The target is a bacterial two-component response regulator.

Target sequence: MKKILIVEDDKDIAKALTIRLKSCNYQVDTAADVVQGVNHVVNNVPDLILLDISIPAGDGFLLAERVKCLPQVGNIPIIFMTANKKPELKKKAEEYGAAAFFEKPFDSNKLLARIAQLLQ

Starting minibinder sequence: NELARLARAFVQVLNPSDAAIMRREVEKQMRESGLTGRERRETEEAIEDAERRFRRAAEEEANQ

Structure prediction before any mutation:
């Protein structure tokens, strides 16, 4: 069973995403900030990270940077999501090696298709 | 109440194609929870409001 880590500070949004992903038989963990996110990654390595970018954005990109610097977890695919439609955020996510980028609200079927592709 | 907030969170993060999933999952959790009559009514109203918002968004897309 593949494991997804959701990094999202809004607990109601994290729960909605958890429900959607669990309905597709993924195991799901959530983290509300960078510290929790790094702890989850090192203690219970996920197969994919779904990562919200907050404004002022720092925490999401900081998590991506820290994970990519860790030898055993640096290749975990990271999907970014955001409610902020600033085009520079997509470009920055690409610079951090984003596997995908979604603007909220997004079609969960497209998210799930991309996740399945990445976890083949 | 938490389930009403959950219905609203679906609208914030997901698109109209997910409206049926939102209703199914929130109703499942209502059946599993010991909600008061007031909490059930509030949750059902939140579901209906979320579905109206999804439907309006779908109509706007179709009219573009």
């Amino acid at each position: 069973m593949k494991k997804i880590l959701i990094v999202e500070d809004d607990k109601d949004i994290a729960k909605a995403l958890t429900i959607r992903l669990k309905s597709c038989n993924y195991q799901v963990d959530t983290a509300a900030d960078v510290v929790q996110g790094v702890n989850h990654v090192v203690n219970n390595v996920p197969d994919l990270i779904l990562l919200d970018i907050s404004i002022p954005a720092g925490d999401g990109f900081l998590l991506a940077e820290r994970v990519k610097c860790l030898p055993q977890v640096g290749n975990i695919p990271i999907i970014f999501m955001t409610a902020n439609k600033k085009p520079e955020l997509k470009k920055k996510a690409e610079e951090y090696g984003a596997a995908a980028f979604f603007e909220k609200p997004f079609d969960s079927n497209k998210l799930l298709a991309r996740i399945a592709q990445l976890l083949q | 109440n938490e389930l009403a907030r959950l219905a609203r969170a679906f609208v914030q993060v997901l698109n109209p194609s997910d409206a049926a999933i939102m209703r199914r999952e929130v109703e499942k959790q209502m059946r599993e929870s010991g909600l008061t009559g007031r909490e059930r009514r509030e949750t059902e109203e939140a579901i209906e409001d979320a579905e109206r918002r999804f439907r309006r968004a779908a109509e706007e897309e179709a009219n573009q």

All complexes described here were modeled, and every binding outcome is a prediction from those models rather than a measurement.

## Design 1: A9I

A9I, in binder helix 1, made predicted binding weaker. The alanine had rested against target D12 and I13. The variant could not be placed reliably on the target, so crowding by the larger isoleucine was only a possible explanation. The starting design was kept.

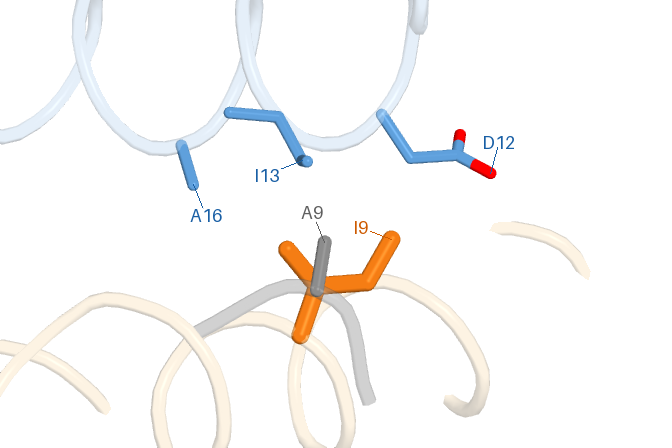
A9I is shown with the old side chain in gray, the new one in orange, and target D12, I13 and A16 in blue. Each close-up shows one of several predicted models, with close polar atoms joined by dashes; a bond that most other predictions lack is treated as absent in the text.

## Design 2: Q12R+A57M

Q12R+A57M was expected to enhance affinity and became the best design so far. In helix 1, Q12 had only grazed the target, whereas arginine formed a salt bridge with target D10 and lay against I13. In helix 3, A57 had lacked a stable contact, and the longer methionine reached target P105. This design alone could not divide the credit.

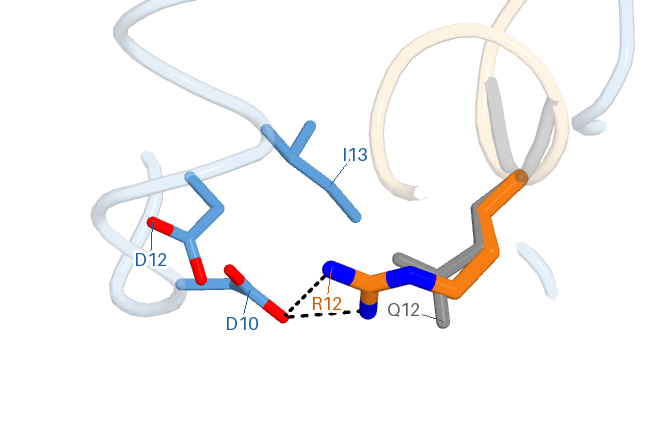
Q12R is shown beside target D10, D12 and I13.

## Design 3: V13M+M57L

With V13M+M57L, predicted binding was much weaker, and both changes were dropped. Binder V13 had nestled among target I13, L17, K104 and F106, its backbone hydrogen-bonded to that of F106, while M57 had met target P105. No dependable complex emerged. Methionine may have overfilled the valine's site, but M57L could also have contributed.

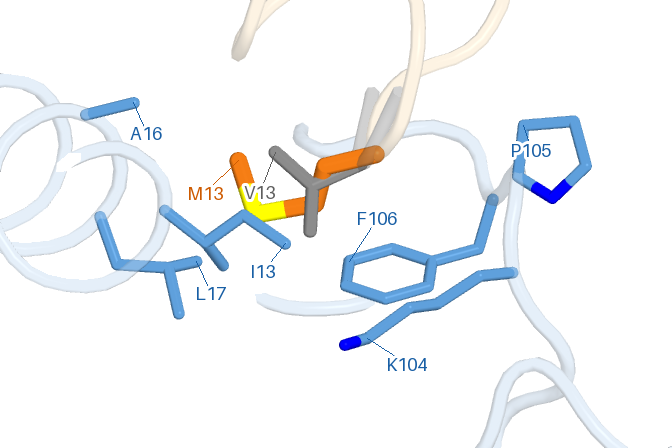
V13M is shown among target I13, L17, K104 and F106.

## Design 4: L14R+D18H

L14R+D18H greatly reduced predicted binding and was discarded. L14, in the loop after helix 1, had contacted target F106 and S108. D18, in helix 2, had formed a salt bridge with target R20 and hydrogen bonds with S108. The variant's placement was uncertain, but adding positive charge while removing negative charge near target R20 was plausibly unfavorable.

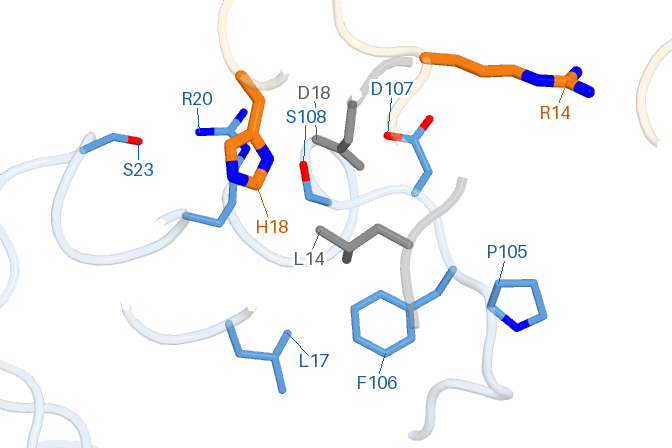
L14R+D18H is overlaid on the earlier design's pose, near target R20, F106 and S108.

## Design 5: A9S+F10W+V13A

Predicted binding was far weaker for A9S+F10W+V13A, which was not kept. These helix 1 residues had covered a largely nonpolar patch including target I13, A16, L17 and F106. Serine added polarity, tryptophan added bulk, and alanine removed nonpolar surface. With three changes and no reliable complex, the cause stayed unresolved.

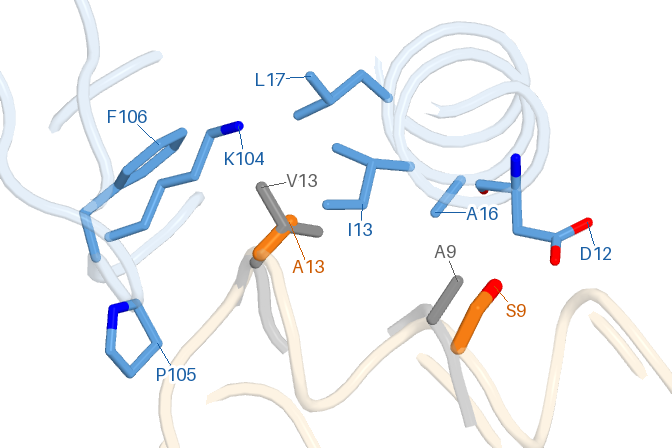
A9S and V13A are shown with target D12, I13, L17 and F106.

## Design 6: L14I

L14I was expected to reduce affinity sharply, so leucine stayed. It had lain against target F106 and S108, while the isoleucine variant found no well-defined binding position. The two residues are equal in size, which suggested that shape mattered: isoleucine branches next to the backbone and may have fitted this loop poorly.

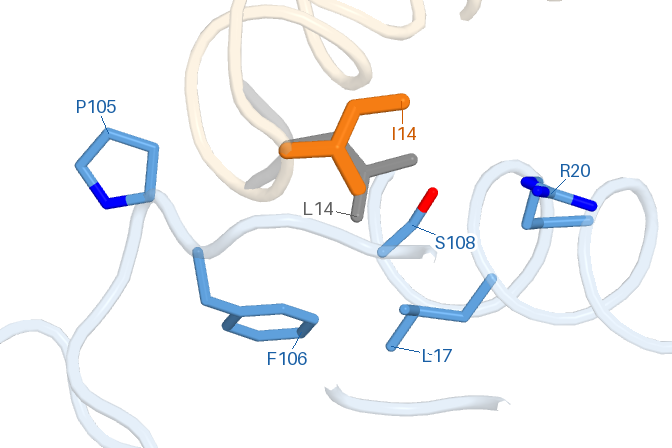
L14I is shown near target R20, F106 and S108.

## Design 7: N15G

N15G made predicted binding much stronger and was carried forward. Glycine kept the loop's backbone hydrogen bond to target F106 but gave up the asparagine's packing against F106 and D107. Binder L14 now reached target R20, and binder D18 no longer sat close to the like-charged target D107. Hydrogen bonds from S17 to target D107 and from D18 to the target S108 backbone were lost. Glycine tolerates unusual backbone angles and may have let the loop settle more comfortably, although the contacts alone did not explain so large a gain.

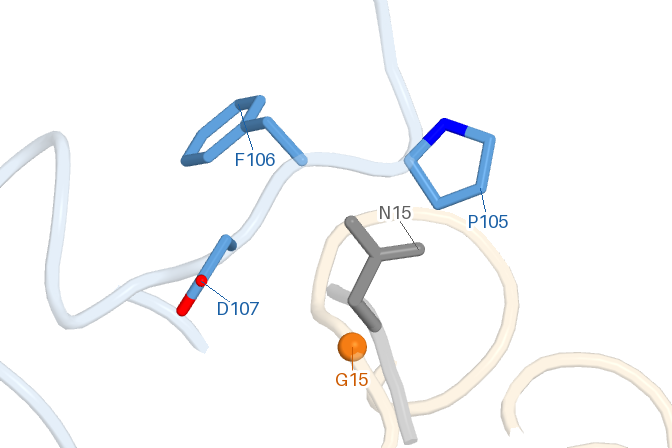
N15G is shown alongside target P105, F106 and D107.

## Design 8: L14H

Predicted binding was greatly reduced by L14H, and the change was dropped. Leucine had touched target R20, F106 and S108. Histidine contacted target A16, L17 and R20 and hydrogen-bonded to the A16 backbone, while binder S17 regained its bond to target D107. These polar contacts apparently could not replace a well-fitted nonpolar side chain.

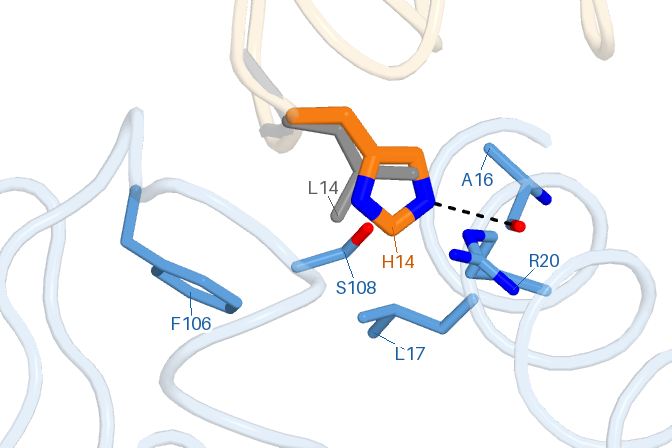
L14H is shown with target A16, L17, R20, F106 and S108.

## Design 9: L6Q

L6Q left predicted binding much weaker and was set aside. From helix 1, leucine had spanned target K15, A16 and I19. Glutamine retained only K15 and added a hydrogen bond to the target D12 backbone, while binder R5 stopped packing against D12. Losing nonpolar contact with target A16 and I19 probably cost more than the new bond returned.

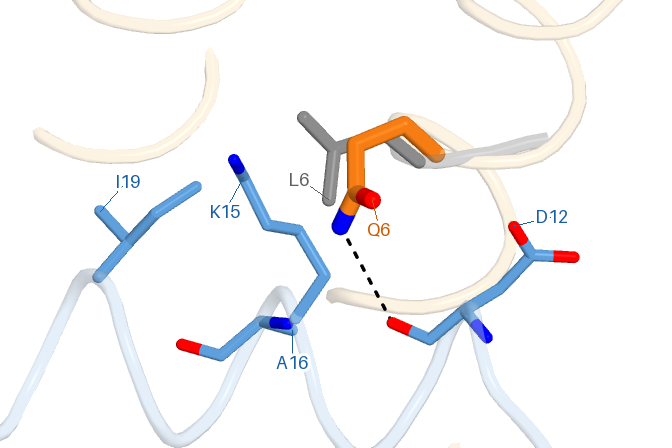
L6Q is shown facing target D12, K15, A16 and I19.

## Design 10: V11L+E25P

V11L+E25P was expected to reduce affinity greatly, and neither change was kept. V11 in helix 1 had only brushed target P105, and E25 had leaned on target I19. The variant had no trustworthy bound arrangement. Proline lacks the amide hydrogen used in helical hydrogen bonds and may have disrupted helix 2, though its effect was not isolated.

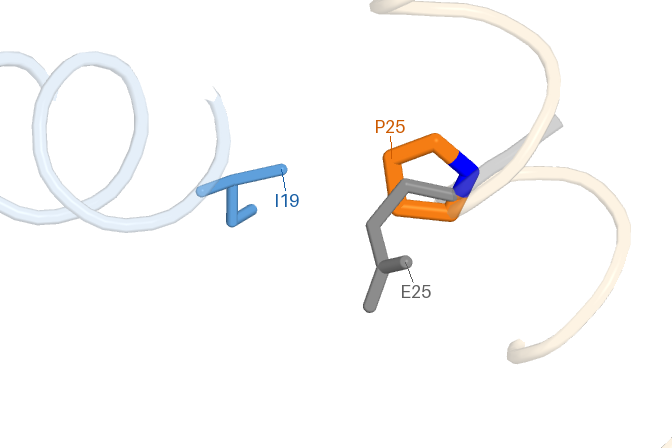
E25P is shown next to target I19.

## Design 11: R12Q

The reversion R12Q left predicted binding essentially unchanged. Glutamine lost the salt bridge to target D10 and made only glancing contact with I13. The bridge therefore seemed dispensable, hinting that M57 accounted for the gain in design 2, although the binder had since acquired G15. The best design so far retained R12.

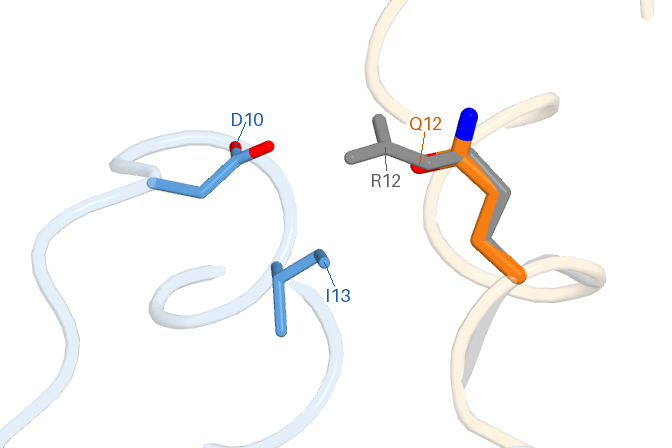
R12Q is shown with target D10 and I13.

## Design 12: V11A+I21F+G34D

Predicted binding was improved with V11A+I21F+G34D, which became the best design so far. In helix 2, I21 had contacted only target R20, whereas phenylalanine spread across I19, R20 and S23. Binder S17 also recovered its hydrogen bond to target D107. Position 11 still only skimmed target P105, and loop position 34 made no lasting contact. The broad aromatic ring was the likeliest contributor, but it was never tested alone.

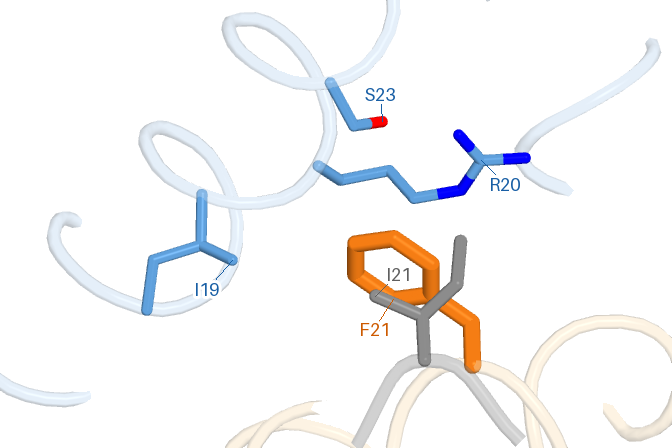
I21F is shown against target I19, R20 and S23.

## Design 13: D18K

D18K made predicted binding far weaker, so aspartate remained. Its salt bridge with target R20 gave way to two neighboring positive charges. Lysine touched R20 and hydrogen-bonded to target N109, but the bonds to S108 disappeared. Binder L14 also lost contact with target F106 and S108, and S17 lost its bond to target D107. Charge repulsion may have unsettled this whole region.

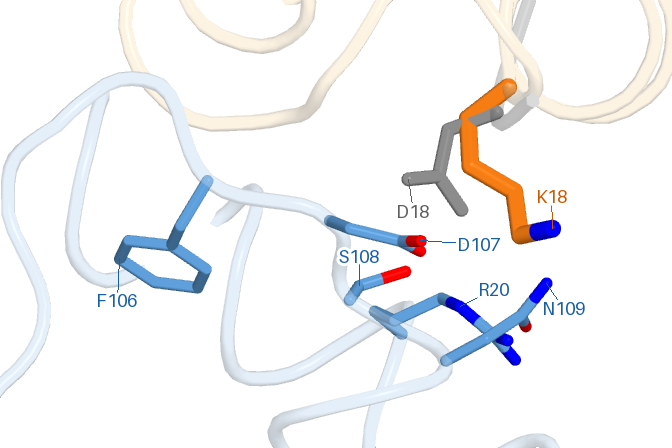
D18K is shown near target R20, D107, S108 and N109.

## Design 14: A9L+S17T

For A9L+S17T, predicted binding was strongly reduced, and the pair was discarded. Leucine added target A16 to the alanine's contacts with D12 and I13. Threonine kept the hydrogen bond to target D107, packed against it and bonded to N109. However, binder R5 lost its packing with target D12, as did L6 with target K15 and A16. Together with A9I, this suggested that bulk at position 9 wedged helix 1 away, though S17T could have shared the blame.

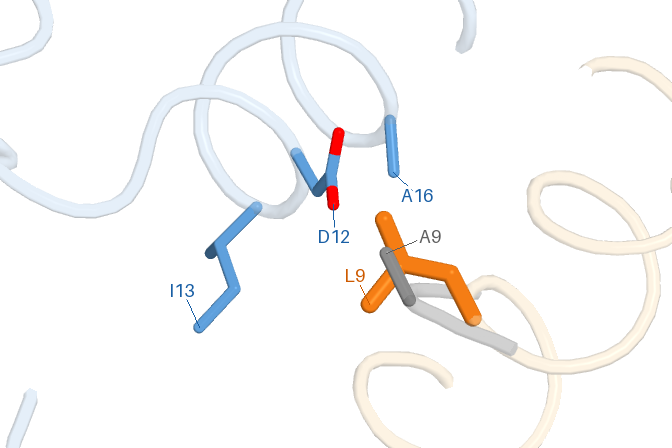
A9L is shown beside target D12, I13 and A16.

## Design 15: L14M

L14M was expected to leave affinity about the same, and leucine was retained. Methionine kept contact with target R20 and S108 and traded F106 for A16 and L17, while binder D18 gained packing against target S108. Histidine had also reached A16 and L17, so methionine's nonpolar, flexible chain probably explained why it was tolerated.

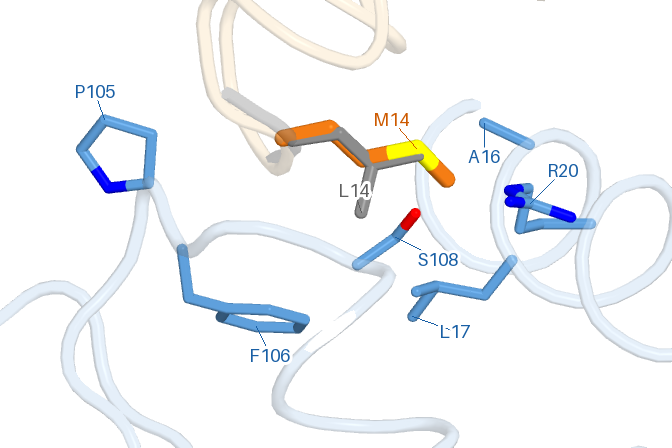
L14M is shown among target A16, L17, R20, F106 and S108.

## Design 16: L14I+D18N+Q29V

Predicted binding was weaker with L14I+D18N+Q29V, which was not adopted. Isoleucine touched only target S108, losing R20 and F106. Asparagine preserved the hydrogen bonds to target S108 and removed the like-charge pairing with D107, but gave up the R20 salt bridge. In helix 2, Q29V lost faint contacts with target K15 and I19. The losses at positions 14 and 18 were plausible causes, but could not be separated.

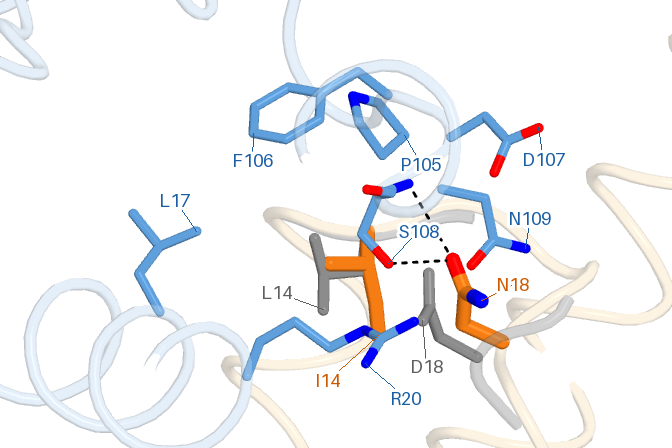
L14I and D18N are shown with target R20, F106, D107 and S108.

## The best design

Design 12 was the best overall. It carried V11A+Q12R+N15G+I21F+G34D+A57M, its interface was modeled with confidence, and its predicted binding was much stronger than that of the start.

Final sequence: NELARLARAFARVLGPSDAAFMRREVEKQMRESDLTGRERRETEEAIEDAERRFRRMAEEEANQ

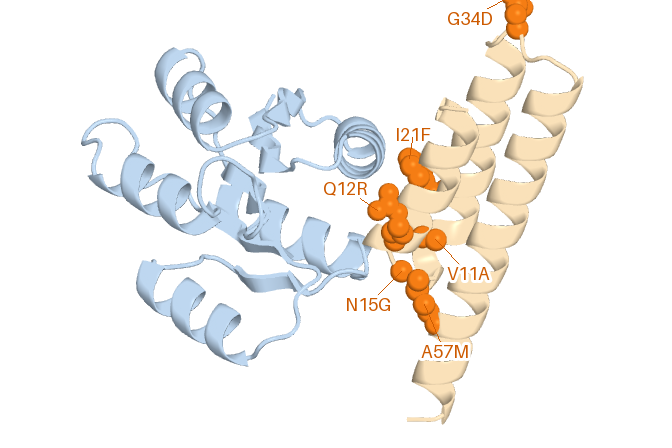
The final complex is shown with the target in pale blue, the binder in pale orange, and side chains that differ from the start as orange spheres.

## What the target wants from a binder

In helix 1, the predictions favored a closely fitted nonpolar face against target I13, A16, L17 and I19, with leucine at binder position 6 and a small alanine at 9. Binder F10 and V13 completed that face, although they were changed only in combinations. In the loop, the predictions favored leucine or methionine at 14 and glycine at 15, with the backbones of residues 13 and 15 bonded to target F106.

In helix 2, they favored aspartate at 18, paired with target R20 and S108. An aromatic ring at 21 and methionine at 57, the latter against target P105, each accompanied a predicted gain, while the salt bridge from binder R12 appeared optional.

The predictions argued against bulk at binder position 9, a polar residue at 6, polar or beta-branched residues at 14, positive charge at 18 and, less certainly, proline within helix 2.